# Nanobody edits against a CREG-like beta-barrel protein

The target is a CREG-like beta-barrel domain-containing protein from Hyphomicrobiales.

Target sequence: MGEENASDKAGGPDHAQLARAVLAGARAGTLATLLPDGAPFASLVTVGFDEEGAPLLLLSKLAVHTQNVERDSRASLLLVEPSAQPDRLAESRLSLVGRLVPAAHQEPARERFLASHPEAAGYARFGDFRIFRFQTAHGHLVAGFGRIATIPAERLHLPLPA

Starting nanobody, numbered sequentially: QVQLQESGGGLVQAGGSLRLSCAKSGRTSGLYSMGWFRQAPGKEREFVAAIRASDGSTNYADSVKGRFTILRDKGMNTAYLQMNSLEPEDTAVYYCAAFPIDGEIDEPKLFWGQGTQVTVSS

This is the structural model for those sequences.
């Protein structure tokens, strides 16, 4: 049984709510994966979400990042709220840390992904594309005004009732 | 910049046939899958057919399977949609789309044509 720090115990609603807002607005992100020699590899990906709020990615088996996660599923996904301001440090950003694995149920996941990215319908069902699901261990939030927190996965996946 | 131009639309009676063409021009290095979408008045744009650049495999919407065939010239910048046994519900603006699918592009960028009208009269 791990103990929560004071902000986590108080339900740091600003931090968890900000993290979920980044998730709700994200349509793309930067995926970090591991090359065969362990070096990090970064790539841009289109991001959807399942009903639990976990990221869904539609990935081709021909892509480097897909080959990486099939070898070693450890991954990170950076989501950034876009800003018109020139100071990018004012943008809220969320780094998800965890594993990227094939979704257990491909067809429902594909339908969910296509609901938010209908432009992918032309290639989503080609045999080299599969839906991958991000299994989040935790998120690292950096937002304005010094708001920095590590958010456990259970506070990232579902919005709480008002 | 990739540009797509559709042609071959028009008016046809139910049961008839049309062939649509889509010419891709501009910077075209890399592999591009091509496909067709359509939008009927008051409806959302829907997928019709696509052909994969790397192996020529095809995918069709259920509503057009057996009636429509997507084709592509060898290594060329033209895709075709052969539309047979046309029905009034096939009436729509048909849009060509191109998607790069090589290993460098994991977030496919879609390029769209301007559309060509197909009208099927009863």
């Amino acid at each position: 049984m791990g103990e929560e720090n004071a902000s986590d115990k108080a339900g740091g609603p600003d931090h968890a709510q900000l993290a979920r807002a980044v998730l709700a607005g994200a349509r793309a992100g930067t995926l970090a994966t591991l090359l065969p020699d362990g070096a990090p590899f970064a790539s841009l990906v289109t991001v959807g979400f399942d009903e639990e709020g976990a990221p869904l990615l539609l990935l081709s088996k021909l892509a480097v990042h897909t080959q990486n996660v099939e070898r070693d599923s450890r991954a990170s996904l950076l989501l950034v709220e876009p800003s018109a301001q020139p100071d990018r440090l004012a943008e809220s950003r969320l780094s998800l840390v965890g594993r990227l694995v094939p979704a257990a149920h491909q067809e429902p996941a594909r339908e969910r992904f296509l609901a938010s990215h209908p432009e992918a319908a032309g290639y989503a069902r080609f045999g080299d594309f599969r839906i991958f699901r991000f299994q989040t261990a935790h998120g690292h939030l950096v937002a304005g005004f010094g708001r920095i927190a590590t958010i456990p996965a259970e506070r990232l996946h579902l919005p709480l009732p008002a | 910049q990739v540009q797509l131009q559709e042609s071959g639309g028009g008016l046809v009676q139910a049961g008839g046939s049309l062939r649509l063409s889509c010419a891709k021009s501009g910077r075209t290095s890399g592999l591009y899958s091509m496909g067709w979408f359509r939008q009927a008045p008051g409806k959302e744009r829907e997928f019709v057919a696509a052909i994969r650049a790397s192996d020529g495999s095809t995918n069709y919407a259920d509503s057009v399977k057996g009636r429509f065939t997507i084709l592509r010239d060898k290594g060329m910048n033209t895709a075709y949609l052969q539309m047979n046994s046309l029905e009034p519900e096939d009436t729509a603006v048909y849009y060509c789309a191109a998607f790069p699918i090589d290993g460098e592009i994991d977030e496919p960028k879609l390029f769209w044509g301007q559309g060509t009208q197909v009208t099927v009269s009863s």

All structures and binding outcomes here come from computation, not from experiment.

## Trial 1: R52Q, N59L, F99M

These edits are predicted to stabilize the complex greatly, and all are carried forward. In CDR2, Gln52 stays against target Phe126 but gives up arginine's salt bridge to Asp128. Leu59 covers target Arg125 as well as Phe126, plausibly a better nonpolar match than asparagine. In CDR3, Met99 keeps target Tyr123 and trades Gly122 for Phe129. Binder Tyr32 gains Phe129 and a hydrogen bond to Asp128, while binder Ile105 reaches Leu62. No single edit can take the credit.

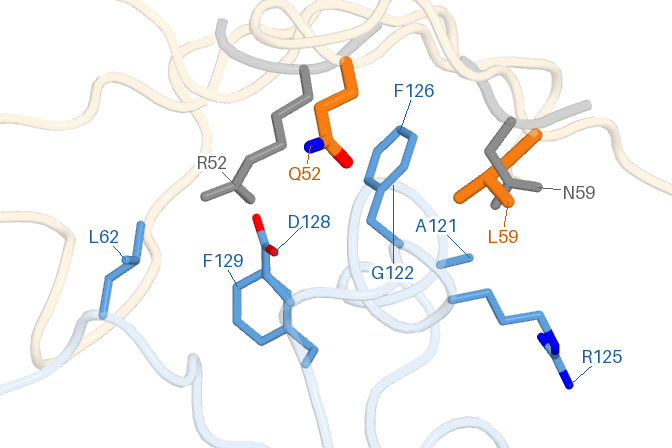
N59L and R52Q near target Arg125, Phe126 and Asp128, with old side chains gray, new ones orange and target residues blue. Only one of the repeated predictions is pictured each time, with dashes for its possible hydrogen bonds; the text goes by what most predictions agree on, which may be fewer bonds.

## Trial 2: S57E, I101F, P108V

Predicted binding is sharply reduced from the best design so far, and no reliable pose emerges. Binder Ser57 only grazes target Phe126, and Ile101 has no consistent partner. CDR3's Pro108, however, rests against target Tyr123 and Phe129. Losing its rigid ring beside those aromatics is a likely cost.

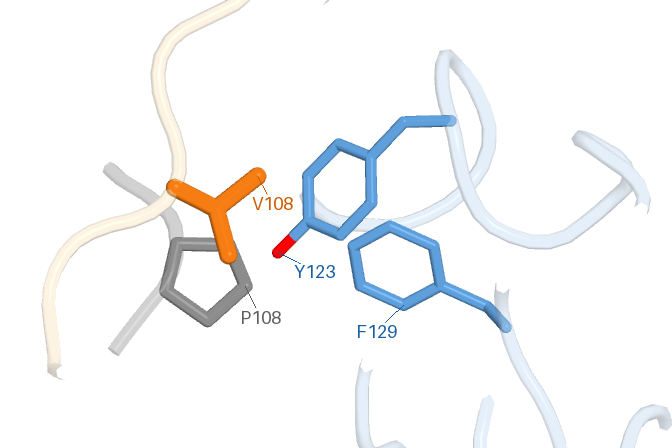
P108V beside target Tyr123 and Phe129.

## Trial 3: T58D, E107S, P108S

This set is predicted to be strongly deleterious, leaving the binder's placement uncertain. Before the edits, binder Thr58 skims target Phe126 and Glu107 lies against Leu44 on a target strand. Serine at 108 offers Tyr123 and Phe129 less nonpolar surface than proline, which may contribute.

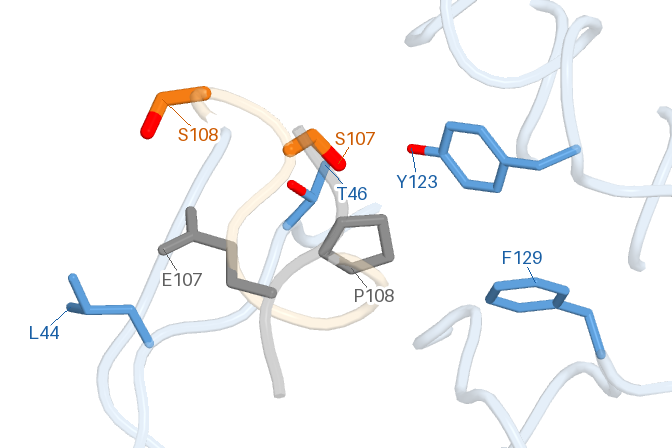
E107S and P108S, laid onto the earlier pose, with target Leu44, Thr46, Tyr123 and Phe129.

## Trial 4: Y32R, S57L, I105S

The edits are predicted to destabilize the complex severely, and no dependable pose remains. CDR1's Tyr32 normally touches target Phe126, Asp128 and Phe129 and hydrogen-bonds to the aspartate. Arginine could pair with that acid but lacks the aromatic ring. Ser105 also removes the branched side chain that meets target Leu62 and Ala63, whereas Leu57 alters a marginal contact.

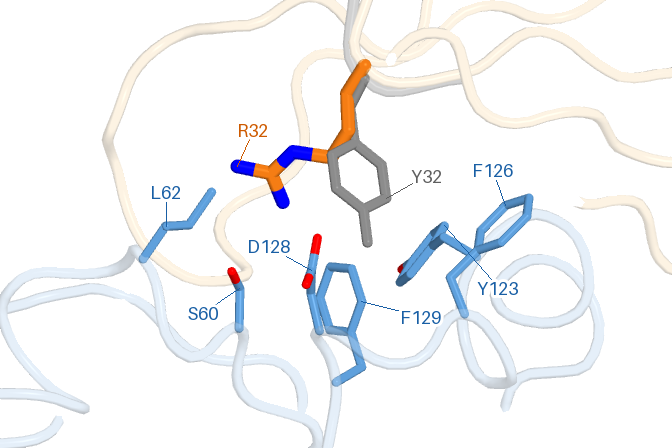
Y32R, laid onto the earlier pose, among target Tyr123, Phe126, Asp128 and Phe129.

## Trial 5: A50L, I105V, D106I

Predicted binding is greatly reduced, without a credible pose. Binder Ala50 fits against target Gly122 and Phe126, where leucine may be too large. Val105 shortens the side chain facing target Leu62 and Ala63. Isoleucine at 106 cannot reproduce aspartate's side-chain hydrogen bond to the target Val64 backbone, and might disturb the main-chain bond to His65.

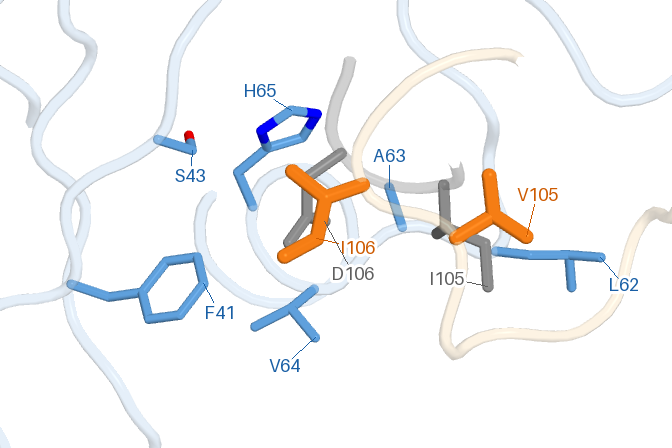
D106I and I105V near target Leu62, Ala63, Val64 and His65.

## Trial 6: S57N, P108E, L110V

The combination is predicted to be highly deleterious, and the model cannot place it reliably. Asn57 changes a peripheral position, but Glu108 puts a charge where proline meets target Tyr123 and Phe129. Val110 shortens a leucine that reaches target Glu119 and Tyr123. Another failed replacement of Pro108 strengthens the suspicion that its ring matters.

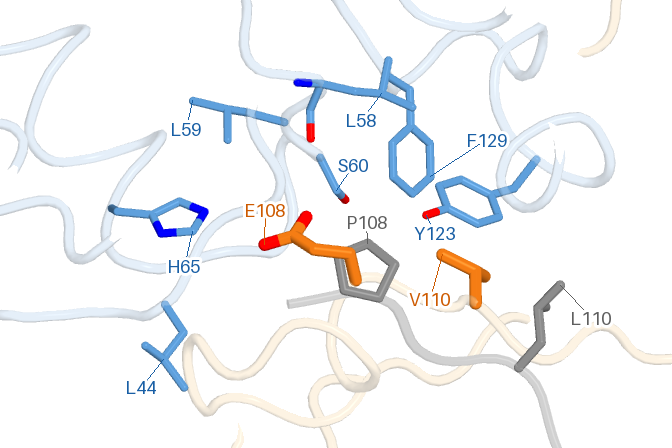
P108E and L110V with target Leu44, His65, Tyr123 and Phe129.

## Trial 7: I51Y, L59H, D106W

A large destabilization of the complex is predicted, with the pose unresolved. Binder Ile51 hardly reaches target Phe126, so tyrosine might instead disturb CDR2 itself. His59 makes the contact with target Arg125 and Phe126 more polar. Trp106 replaces a small hydrogen-bonding residue beside target Val64 and His65 with a bulky one.

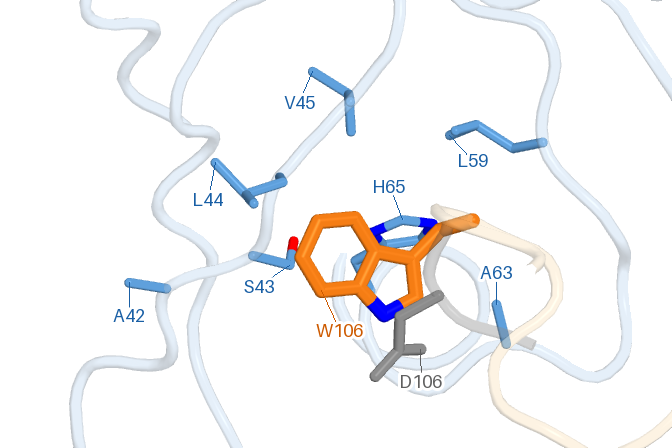
D106W, laid onto the earlier pose, near target Ser43, Leu44, Ala63 and His65.

## Trial 8: Q52I, T58D, L59D

Predicted binding is much reduced, and the nanobody adopts a different pose. All the edited positions leave target Phe126. Ile52 now meets target Leu62 and Gln67, Asp59 forms a salt bridge with Lys61, and Asp58 has no lasting partner. The added acids may suit the original aromatic surface poorly, and the new salt bridge does not compensate.

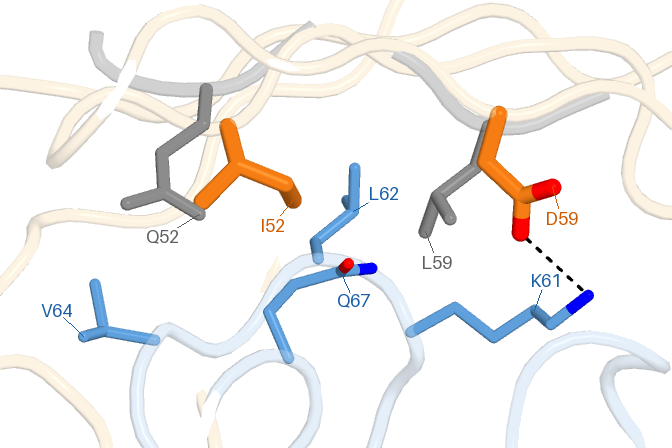
L59D and Q52I near target Lys61, Leu62, Val64 and Gln67, with the old binder laid onto the new pose.

## Trial 9: S33A, L59N, I105T

These substitutions are predicted to destabilize the complex heavily, leaving no trustworthy pose. Binder Ser33 only brushes target Gly122 and Phe126. The other edits weaken nonpolar surfaces: Asn59 undoes the leucine beside target Arg125 and Phe126, and Thr105 brings a hydroxyl toward Leu62 and Ala63. Either could matter.

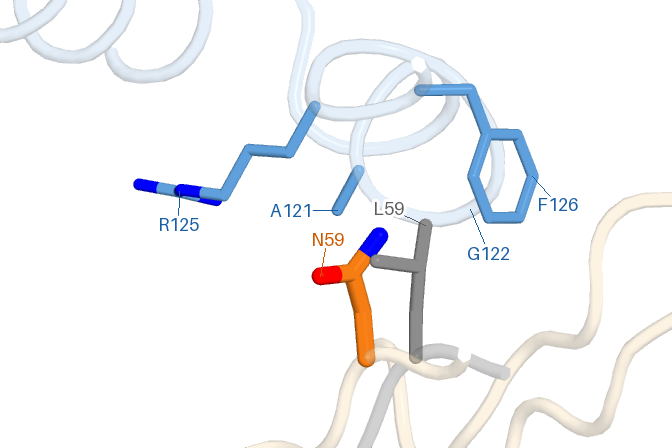
L59N with target Ala121, Gly122, Arg125 and Phe126.

## Trial 10: S57E, M99I, I101F, G103T

The set is predicted to be beneficial and becomes the best design so far. Glu57 lies more fully against target Phe126 than serine does and hydrogen-bonds to the Gly127 backbone. Phe101 gains target Leu62, which binder Ile105 releases. Ile99 keeps target Tyr123 but loses Phe129, and position 103 still has no regular partner. Binder Gln52 gains a hydrogen bond to Asp128.

S57E and I101F also appear in trial 2, which points to P108V as the liability there, although the accompanying edits differ.

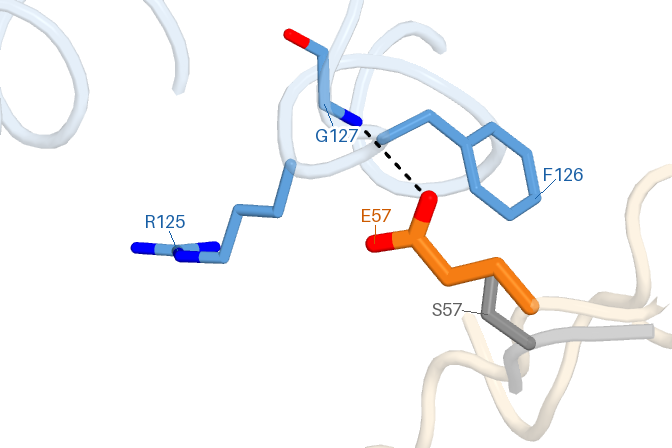
S57E beside target Arg125, Phe126 and Gly127.

## Trial 11: Y32E, D106G, L110A

Against the new best design so far, predicted binding is steeply reduced. Glu32 loses all of tyrosine's contacts with target Phe126, Asp128 and Phe129, and may be repelled by the aspartate. Gly106 retains only a faint touch on target Ala63 and His65, while Ala110 and binder Leu59 both lose Tyr123. New contacts from binder Ile99 to Gly122 and from Phe101 to Ser60 and Ala63 do not offset this.

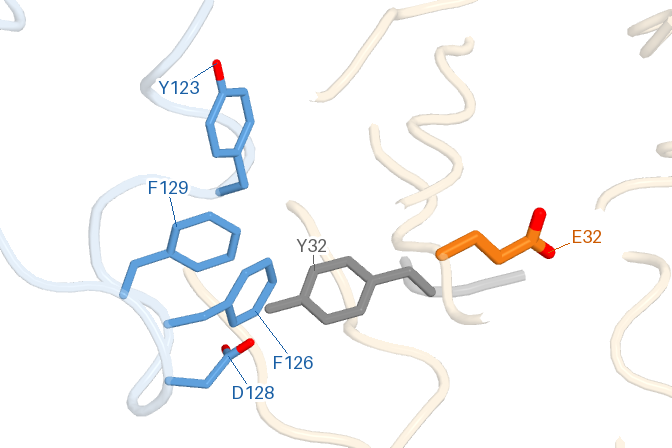
Y32E with target Tyr123, Phe126, Asp128 and Phe129.

## Trial 12: S33E, I99L, F101G

The variant is predicted to be severely deleterious and has no settled pose. Glu33 introduces bulk and charge where serine now sits against target Phe126. Leu99 reshapes the side chain facing target Tyr123, and Gly101 removes the ring touching Leu62. Crowding and lost nonpolar contact are both plausible causes.

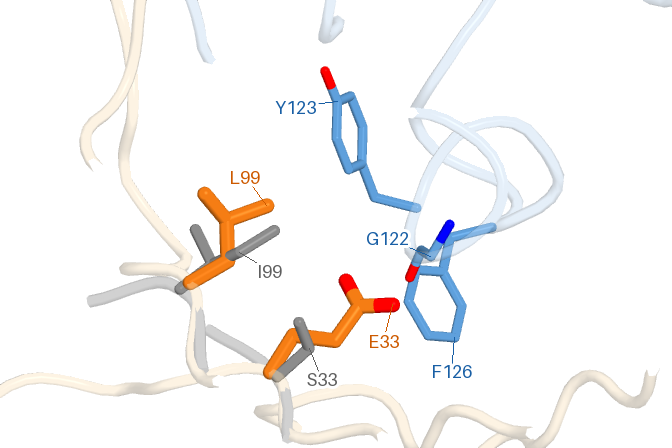
S33E and I99L, laid onto the earlier pose, near target Gly122, Tyr123 and Phe126.

## Trial 13: S33A, E57S, E107S

Predicted binding is essentially unchanged, and the edits are not kept. Ala33 loosens its contact with target Phe126, while Ser57 keeps that ring but loses the Gly127 hydrogen bond. Where Glu107 hydrogen-bonds to target Thr46, serine bonds to that residue's backbone and nestles against Val45 and Thr46. This tolerance suggests that P108S or T58D, more than E107S, hurt trial 3.

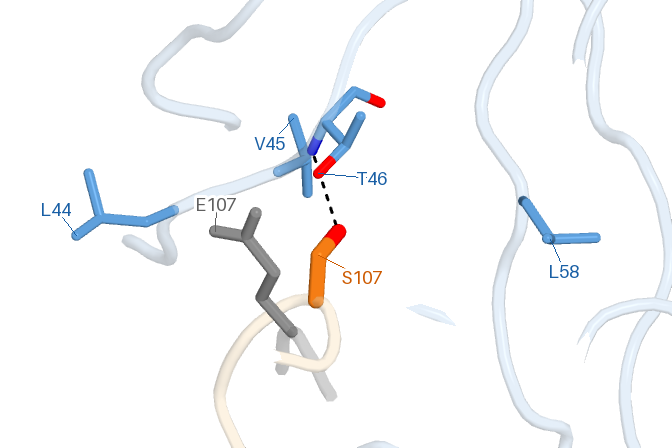
E107S beside target Leu44, Val45 and Thr46.

## Trial 14: Y32I, I51V, I99L

These edits are predicted to destabilize the complex. Ile32 merely grazes target Phe129, losing tyrosine's Phe126 contact and Asp128 hydrogen bond. Val51 remains marginal and Leu99 keeps target Tyr123, so position 32 is the likeliest cause. Binder Gln52 also loses its bond to Asp128 and Leu59 leaves Tyr123, although Glu107 moves closer to Val45 and Thr46.

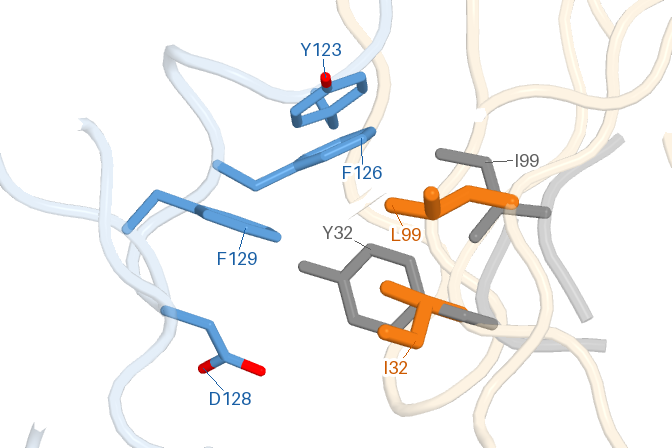
Y32I and I99L among target Tyr123, Phe126, Asp128 and Phe129.

## Trial 15: A50V, I51V, E104Y, I105Y

A strongly deleterious effect is predicted, with no convincing placement. Like leucine earlier, Val50 may crowd target Gly122 and Phe126. Binder Ile51 only skims Phe126, Glu104 has no stable partner and Ile105 now just brushes Ala63. The existing contacts therefore say little about the other edits.

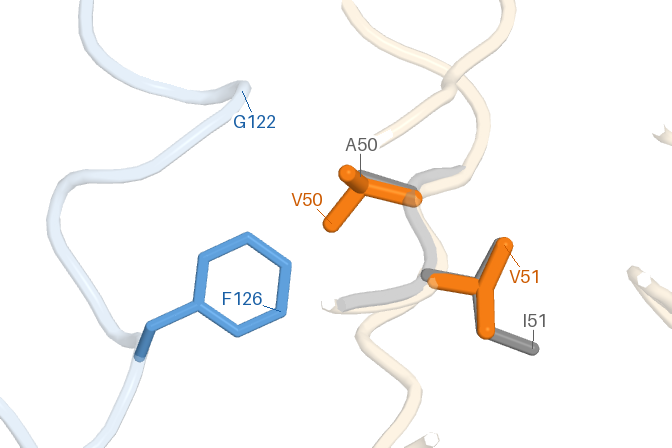
A50V and I51V, laid onto the earlier pose, near target Gly122 and Phe126.

## Trial 16: Q52K, P100Y, D106G

Predicted binding is improved, and the edits are kept. Lys52 stays against target Phe126 and turns glutamine's hydrogen bond with Asp128 into a salt bridge. Position 100 makes no persistent contact as either proline or tyrosine, and Gly106 largely withdraws from target His65. Binder Tyr32 gains Tyr123, Ile99 gains Gly122 and Phe101 gains Ser60. Meanwhile, Glu57 loses its Gly127 bond, and Leu59 and Leu110 leave Tyr123.

The salt bridge may help, but the starting design has one too, and changes in CDR3 shape could contribute. D106G's presence here suggests that Y32E or L110A drives the loss in trial 11.

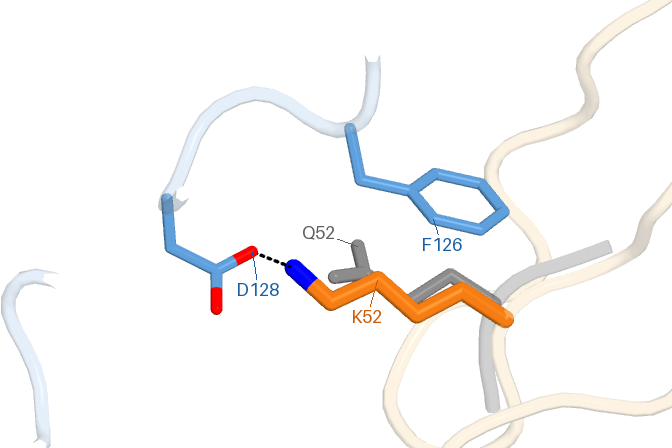
Q52K with target Phe126 and Asp128.

## The final design

Trial 16 gives the best design overall, with a confidently modelled interface and predicted binding far better than the start. It carries R52K, S57E, N59L, F99I, P100Y, I101F, G103T and D106G.

Final sequence: QVQLQESGGGLVQAGGSLRLSCAKSGRTSGLYSMGWFRQAPGKEREFVAAIKASDGETLYADSVKGRFTILRDKGMNTAYLQMNSLEPEDTAVYYCAAIYFDTEIGEPKLFWGQGTQVTVSS

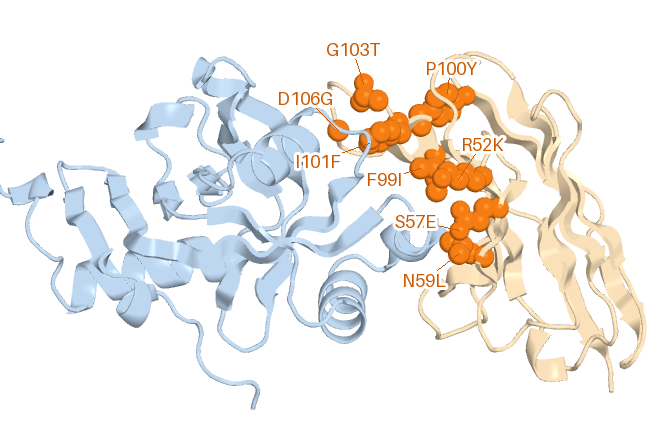
The final complex, with the target pale blue, the binder pale orange and side chains that differ from the start as orange spheres.

## What this target wants from a binder

The predictions favor covering the target's aromatic patch of Tyr123, Phe126 and Phe129 while satisfying Asp128. Binder Tyr32 does both, and Pro108 adds a compact ring against Tyr123 and Phe129. Small residues at 33 and 50, leucine at 59 and an aliphatic side chain at 99 complete this surface, with lysine at 52 pairing with Asp128. Framework Phe37 and Phe47, along with Leu110, cover the neighboring target helix from Glu119 to Gly122.

Elsewhere, the modelled interface favors Phe101 against target Ser60, Ala63 and Phe129, and Thr103 against Leu62 with a main-chain hydrogen bond to Val64. Glutamate or serine at 107 can bond to Thr46, and either also suits position 57.

The predictions disfavor replacing Tyr32 or Pro108, enlarging Ala50, shortening Leu110, making position 59 polar, or putting a large hydrophobic residue at 106. Because every trial combines edits, these preferences are inferences from recurring patterns.